The target is a DUF7674 family protein from Lactococcus taiwanensis: MINYDNANYVLINKFPKMREIYLEDEDYYEDLPYLFYESEFTPYIMKLIDTNSITQLKEVFEFIEKLLEMGDERLRTLVGVSVVESLFFENKFMENFEELSKLMGKHTLMEFHQCTDFKNRIENEQKK

The starting binder is a nanobody, numbered sequentially along its chain: EVQLVESGGGLVQAGGSLRLSCVASGISFNLYFMAWYRQPPGNERDWVATILNDVEFYADSVKGRFTVSRDNAKNTLYLQMNSLEPEDTATYYCWDIVKNIWGQGTLVTVSS

Modelled complex:
Amino acid sequence: MINYDNANYVLINKFPKMREIYLEDEDYYEDLPYLFYESEFTPYIMKLIDTNSITQLKEVFEFIEKLLEMGDERLRTLVGVSVVESLFFENKFMENFEELSKLMGKHTLMEFHQCTDFKNRIENEQKK
Amino acid sequence: EVQLVESGGGLVQAGGSLRLSCVASGISFNLYFMAWYRQPPGNERDWVATILNDVEFYADSVKGRFTVSRDNAKNTLYLQMNSLEPEDTATYYCWDIVKNIWGQGTLVTVSS
């Protein structure tokens, strides 16, 4: 079962580097999955982009797709806010989006589509 | 520099059809993450359709009537608009989301 309550557990079981980081300060991260995903998982993804680590990026986006497809609503919100939206506003990520989008499933693409509505709303508010 | 230029707008009677084009100019352009928006007179800009790779998304108000598509060989994004209603009257804009570039818009007026 994949849900918000085990979000940190499923992440650290999948990625050894994330496990190393988690175990160094387990009490700090245990009840703060938004913090862990945004401050550690999203930068990990950005590092993989910087090193052109395509095989690992494929595993990352397969994992993200699984969370969005099979997770509960709270987990989908976590992933949407702390990972997808954070990546969408990273210039380096967006510069590589064409190739990276080829690694994404439809649930991940839907989340990135929803970010376009958010970006448009921000731009309209700035005009006002 | 990259520019987007919309065309194909005009005056059409209700029930009619129009095909809008958005032509991208520049050295490297692929149109894989593009959107159509529209701004009705005196109103805010509204989302119409998005194409992301081969997946299409539509606003409920246009679903079944409008189709977004692209032709990468021509660097052109299309919006096919069928069964037009007076409520579809607006300036239509294309948006390259990755490059954050908007076109200048093309006016569509649907008369009753």

All structures described here, and all gains, losses and ties in binding, were computed rather than measured.

The first variant changed Y to F at position 32 in CDR1 and T to I at position 50 in CDR2. Y32 had rested on target F97 and E98 and hydrogen-bonded to the E98 backbone, while T50 lay against target H113. The variant lost predicted affinity. Both new side chains kept their packing partners, but the binder shifted, and F32, lacking a hydroxyl, gave up the hydrogen bond. Either mutation could have been responsible.

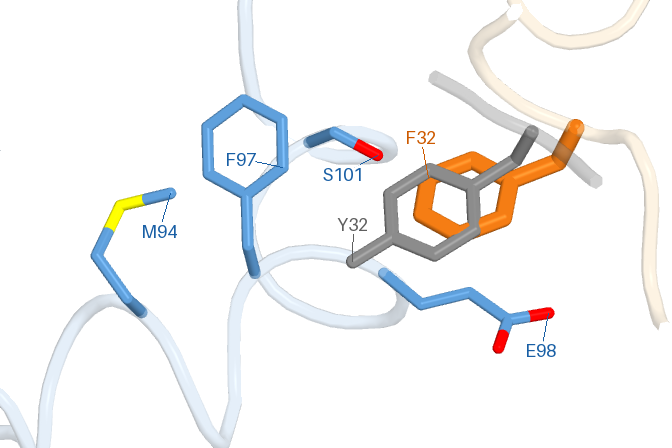
Y to F at position 32 near target F97 and E98, with the old side chain gray, the new one orange and target residues blue. These views use one predicted model apiece and draw its polar contacts as dashes; the text counts only contacts that most of the models share.

Next came W to H at position 95 and N to F at position 100, both in CDR3. W95 had covered target T116, K119 and N120, and N100 had touched K119 and hydrogen-bonded to E123. So edited, the binder was expected to bind about as strongly, and the starting design stayed. In a shifted pose, H95 hydrogen-bonded to N120 and F100 lay against F88, T116 and K119, perhaps replacing the packing lost with the tryptophan.

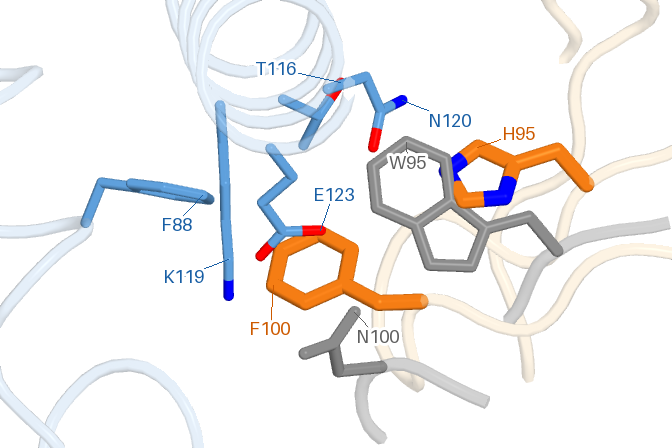
W to H at position 95 and N to F at position 100, with target F88, T116, K119, N120 and E123.

Another variant combined N to Q at position 30 in CDR1 with F to L at position 57 in CDR2. N30 had hydrogen-bonded to target E98, and F57 had spanned target M110 and H113. The computed change in binding was a large decrease. Q30 touched E98 without the bond, and L57 no longer reached M110; either loss may have mattered.

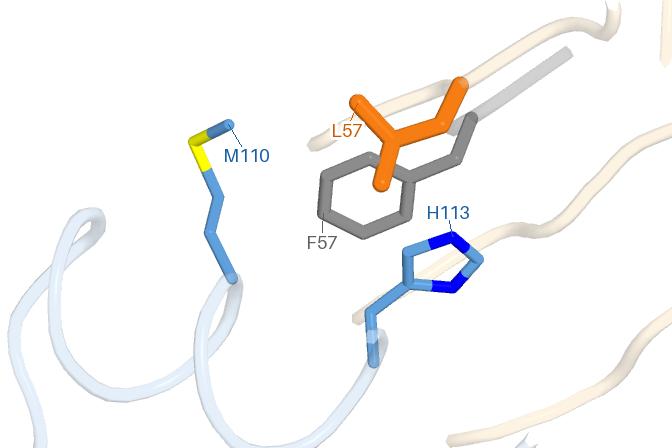
F to L at position 57, with target M110 and H113.

T to L at position 50 was tried alone, replacing the threonine beside target H113. The modelled complex was much less stable. L50 still touched H113, but binder F57 lost its contact with it, suggesting that the larger side chain crowded this spot.

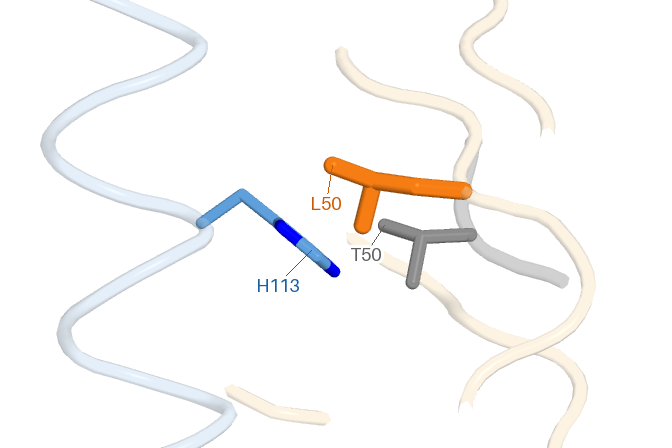
T to L at position 50, with target H113.

T to L at position 50 was then paired with F to V at position 57, changing two residues that had met at target H113. This variant lost predicted affinity, though less than with L50 alone. The binder moved, putting L50 on M110 and H113 and V57 on K106 and M110. The smaller valine may have made room for the leucine.

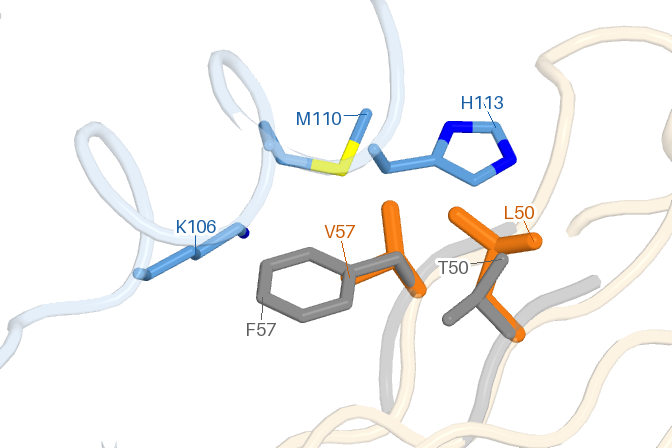
F to V at position 57 and T to L at position 50 near target K106, M110 and H113, with the old binder laid onto the new pose.

The following variant carried F to Y at position 29 in CDR1 and I to V at position 97 in CDR3. F29 had no persistent target contact, whereas I97 had touched target F88 and T116 and hydrogen-bonded to K119 through its backbone. The binder was predicted to bind more strongly, and this became the best design so far. Y29 made no lasting contact either, and V97 kept only T116, so the contacts did not explain the gain.

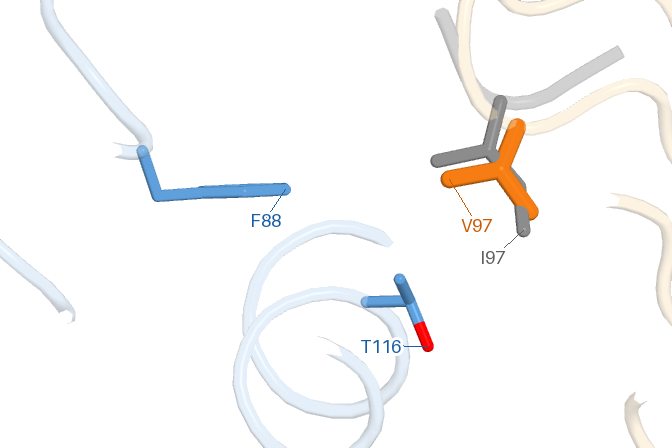
I to V at position 97, with target F88 and T116.

On that background, F to L at position 33 replaced a CDR1 ring lying against target F97 and T116. Computed binding fell sharply. L33 kept both partners, but the hydrogen bonds from binder Y32 to target E98 and binder N53 to target S101 disappeared. The ring may have held these neighbors in position.

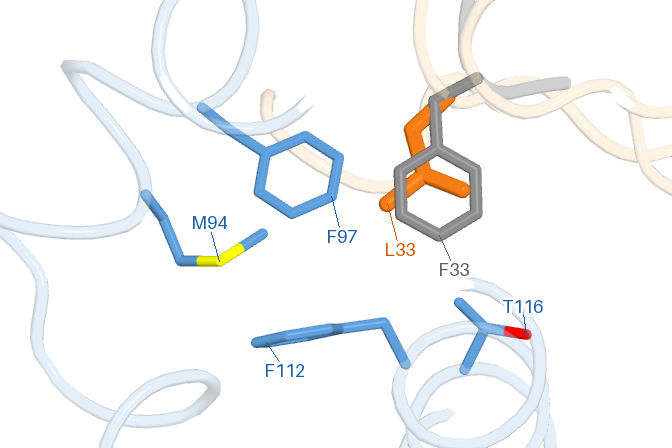
F to L at position 33, with target M94, F97, F112 and T116.

S to N at position 28 in CDR1 came with F to W at position 57. S28 had made no regular contact, while F57 by then rested on target L109, M110 and H113. The modelled complex was more stable, and both mutations were carried forward. W57 covered the same residues, N28 stayed out of contact, and binder R45 gained a hydrogen bond to target N120. The broader ring plausibly suited this largely nonpolar patch, although it was not tested alone.

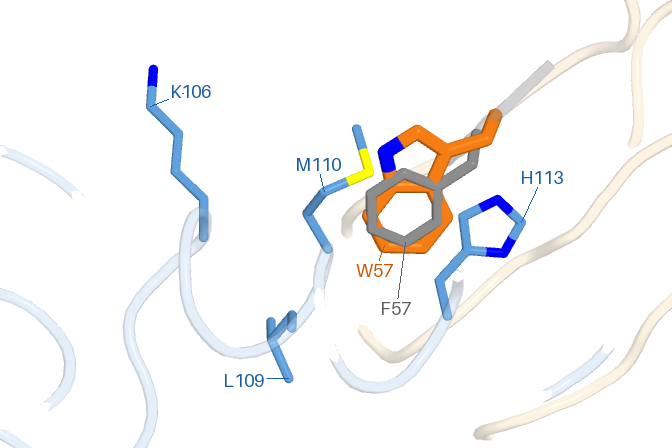
F to W at position 57, with target K106, L109, M110 and H113.

Y to D at position 32 was combined with N to F at position 53 in CDR2. Y32 had lain on target F97 and E98, and N53 had hydrogen-bonded to target S101. The variant lost much of its predicted affinity and could not be placed reliably on the target. Aspartate may have been repelled by E98, and phenylalanine could not supply the side-chain bond to S101.

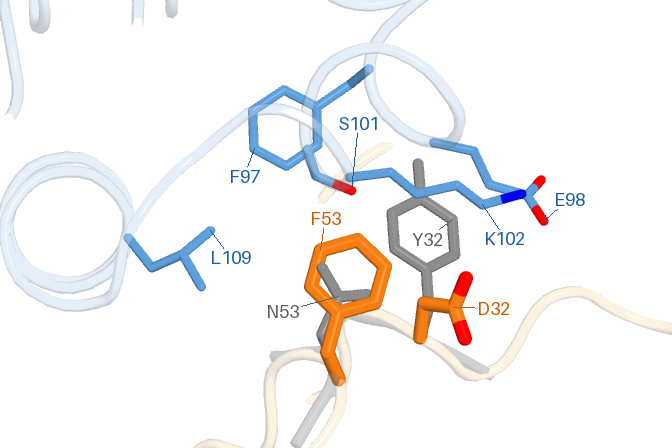
Y to D at position 32 and N to F at position 53 near target F97, E98 and S101, with the variant laid onto the earlier design's pose.

Within CDR2, L to F at position 52 accompanied V to A at position 55. L52 had sat against target L109, which V55 only grazed. This binder was expected to bind far less strongly. With no dependable pose, the cause was uncertain, though the ring may have been too bulky.

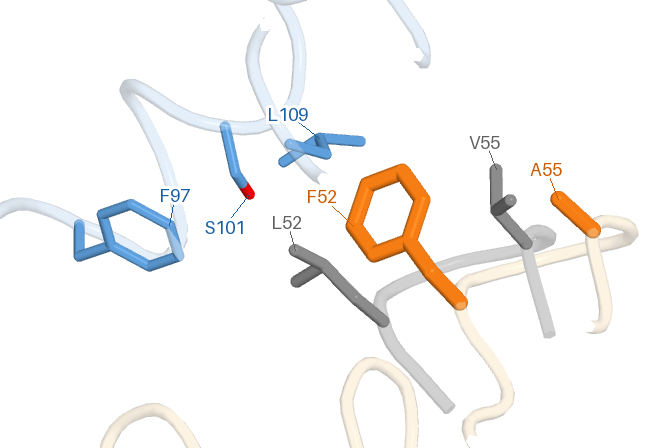
L to F at position 52 and V to A at position 55, with target F97, S101 and L109.

L to F at position 52, beside target L109, was also tried with T to D at position 50, where threonine now both touched and hydrogen-bonded to target H113. The computed effect was a large decrease, again without a trustworthy pose. The shared phenylalanine was a suspect, but burying an aspartate could also have been costly.

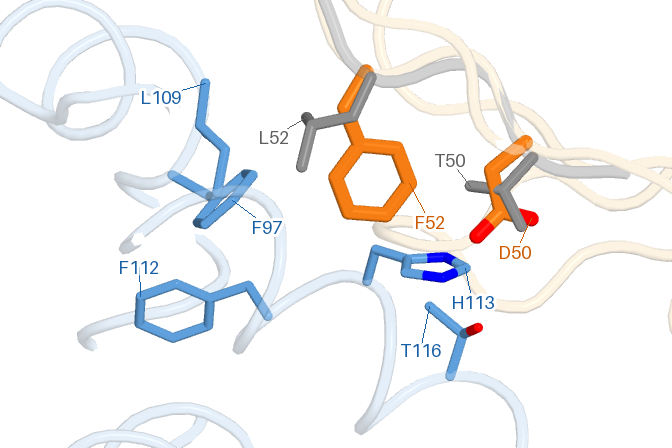
L to F at position 52 and T to D at position 50, with target F97, L109 and H113.

The next pair was W to T at position 57 and N to D at position 100. W57 had covered target L109, M110 and H113, and N100 had contacted target K119 and E123. The predicted complex was much less stable. T57 hydrogen-bonded to H113 but lost L109, and D100 formed a salt bridge with K119 while approaching the similarly charged E123. Reduced packing and repulsion may have outweighed the new bonds.

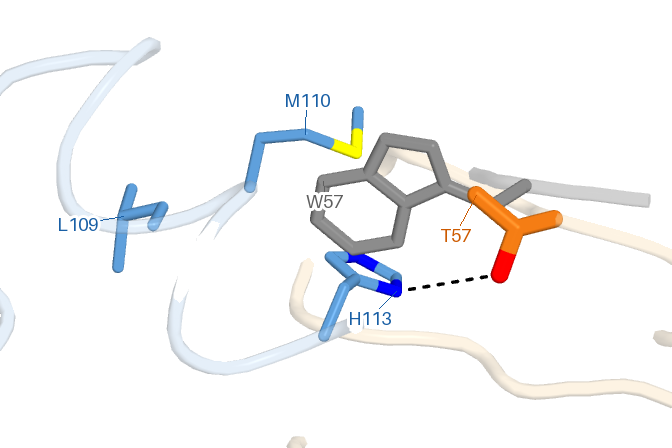
W to T at position 57, with target L109, M110 and H113.

N to D at position 53 altered only the amide that hydrogen-bonded to target S101. The variant suffered a large predicted loss of affinity. D53 held no lasting contact, and binder Y32 switched its bond from the E98 backbone to S101. Because the two side chains are similar in size, the added charge or lost hydrogen-bond donor was the likely cause.

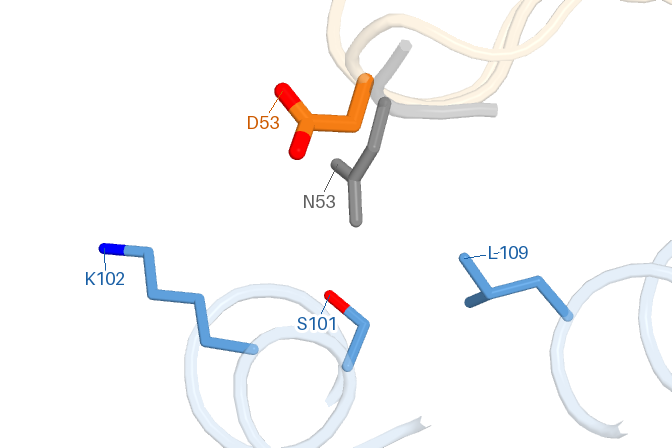
N to D at position 53, with target S101, K102 and L109.

In CDR1, Y to S at position 32 joined F to Y at position 33. The old rings had shared target F97, with Y32 also on E98 and F33 on T116. The binder was predicted to bind less strongly. Y33 reached F88, M94 and F97 and hydrogen-bonded to T116 and the F112 backbone, but S32 only brushed E98. Losing Y32 may have cost more than Y33 returned.

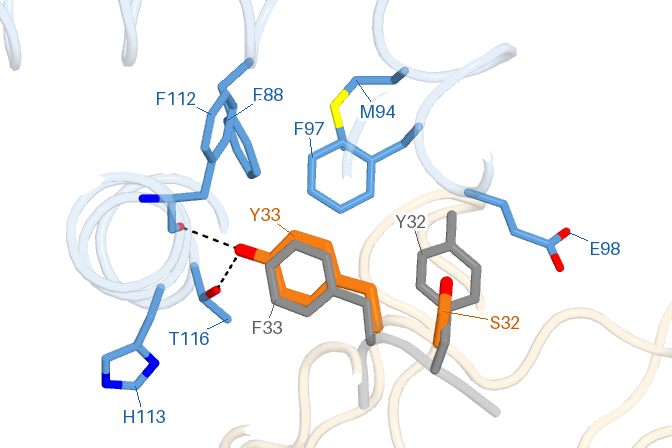
F to Y at position 33 and Y to S at position 32, with target F88, M94, F97, E98, F112 and T116.

W to N at position 57 was paired with V to Q at position 97. W57 had spanned target L109, M110 and H113, and V97 in this design touched target F88 and T116. Computed binding dropped steeply. N57 retained only M110, while Q97 left F88 and hydrogen-bonded to H113 and T116. Polar bonds apparently made a poor substitute for nonpolar packing.

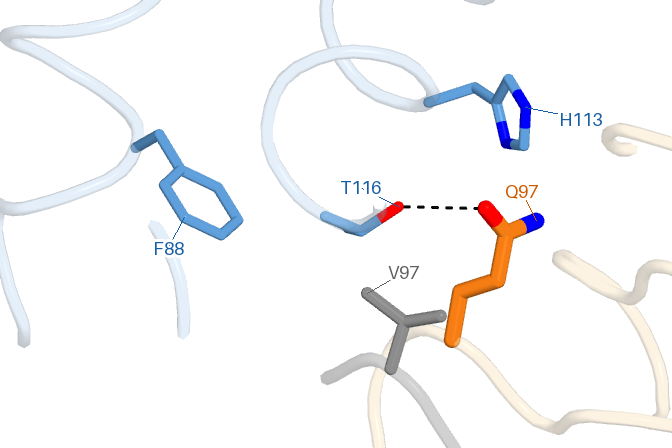
V to Q at position 97, with target F88, H113 and T116.

V to L at position 55 lengthened the CDR2 side chain that had just skimmed target L109. The modelled complex was more stable, and the mutation was kept. L55 settled against both K106 and L109, so its extra reach probably filled space that valine had left open.

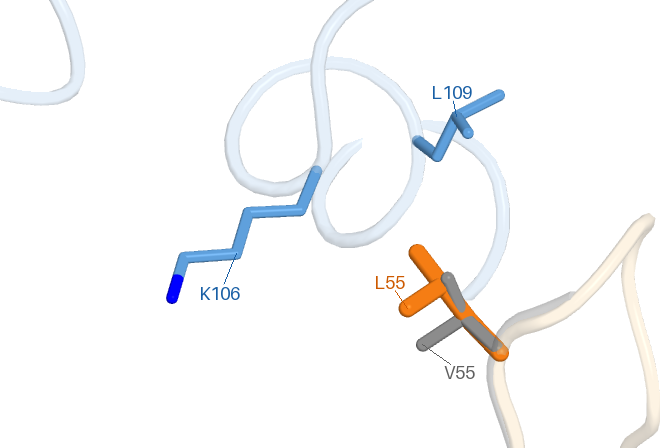
V to L at position 55, with target K106 and L109.

The best design overall carried N28, Y29, L55, W57 and V97, with a confidently modelled interface and far better predicted binding than the start: EVQLVESGGGLVQAGGSLRLSCVASGINYNLYFMAWYRQPPGNERDWVATILNDLEWYADSVKGRFTVSRDNAKNTLYLQMNSLEPEDTATYYCWDVVKNIWGQGTLVTVSS

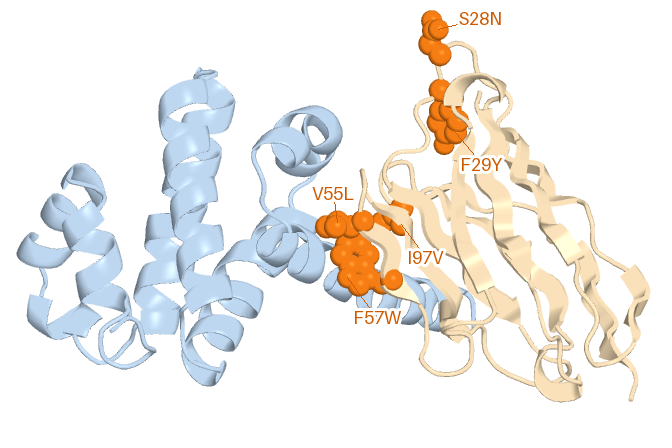
The final complex, with the target pale blue, the binder pale orange and side chains that differ from the start as orange spheres.

Against this mostly helical site, the predictions favor broad nonpolar cover of target K106, L109, M110 and H113, supplied by binder L52, L55 and W57. Leucine at position 55 was the only gain traced to a single mutation. Around target F97, E98 and S101, they favor tyrosine at position 32, an aromatic ring at 33 and neutral asparagine at 53, supported by N30. Small, polar threonine suited position 50 beside H113, and compact valine fitted position 97 against F88 and T116.

The rest of the modelled interface rested on binder V98 against target M94 and F97, W95 and N100 along T116 to E123, and framework residues Y37, E44, R45, W47 and W102, which were never varied. Positions 95 and 100 tolerated a joint exchange.

The predictions argue most directly against leucine at position 33 or 50 and aspartate at 53. On the weaker evidence of paired mutations, they also discourage smaller residues at 32 or 57, phenylalanine at 52 and aspartate at 32, 50 or 100. New hydrogen bonds and salt bridges did not rescue variants that gave up nonpolar packing.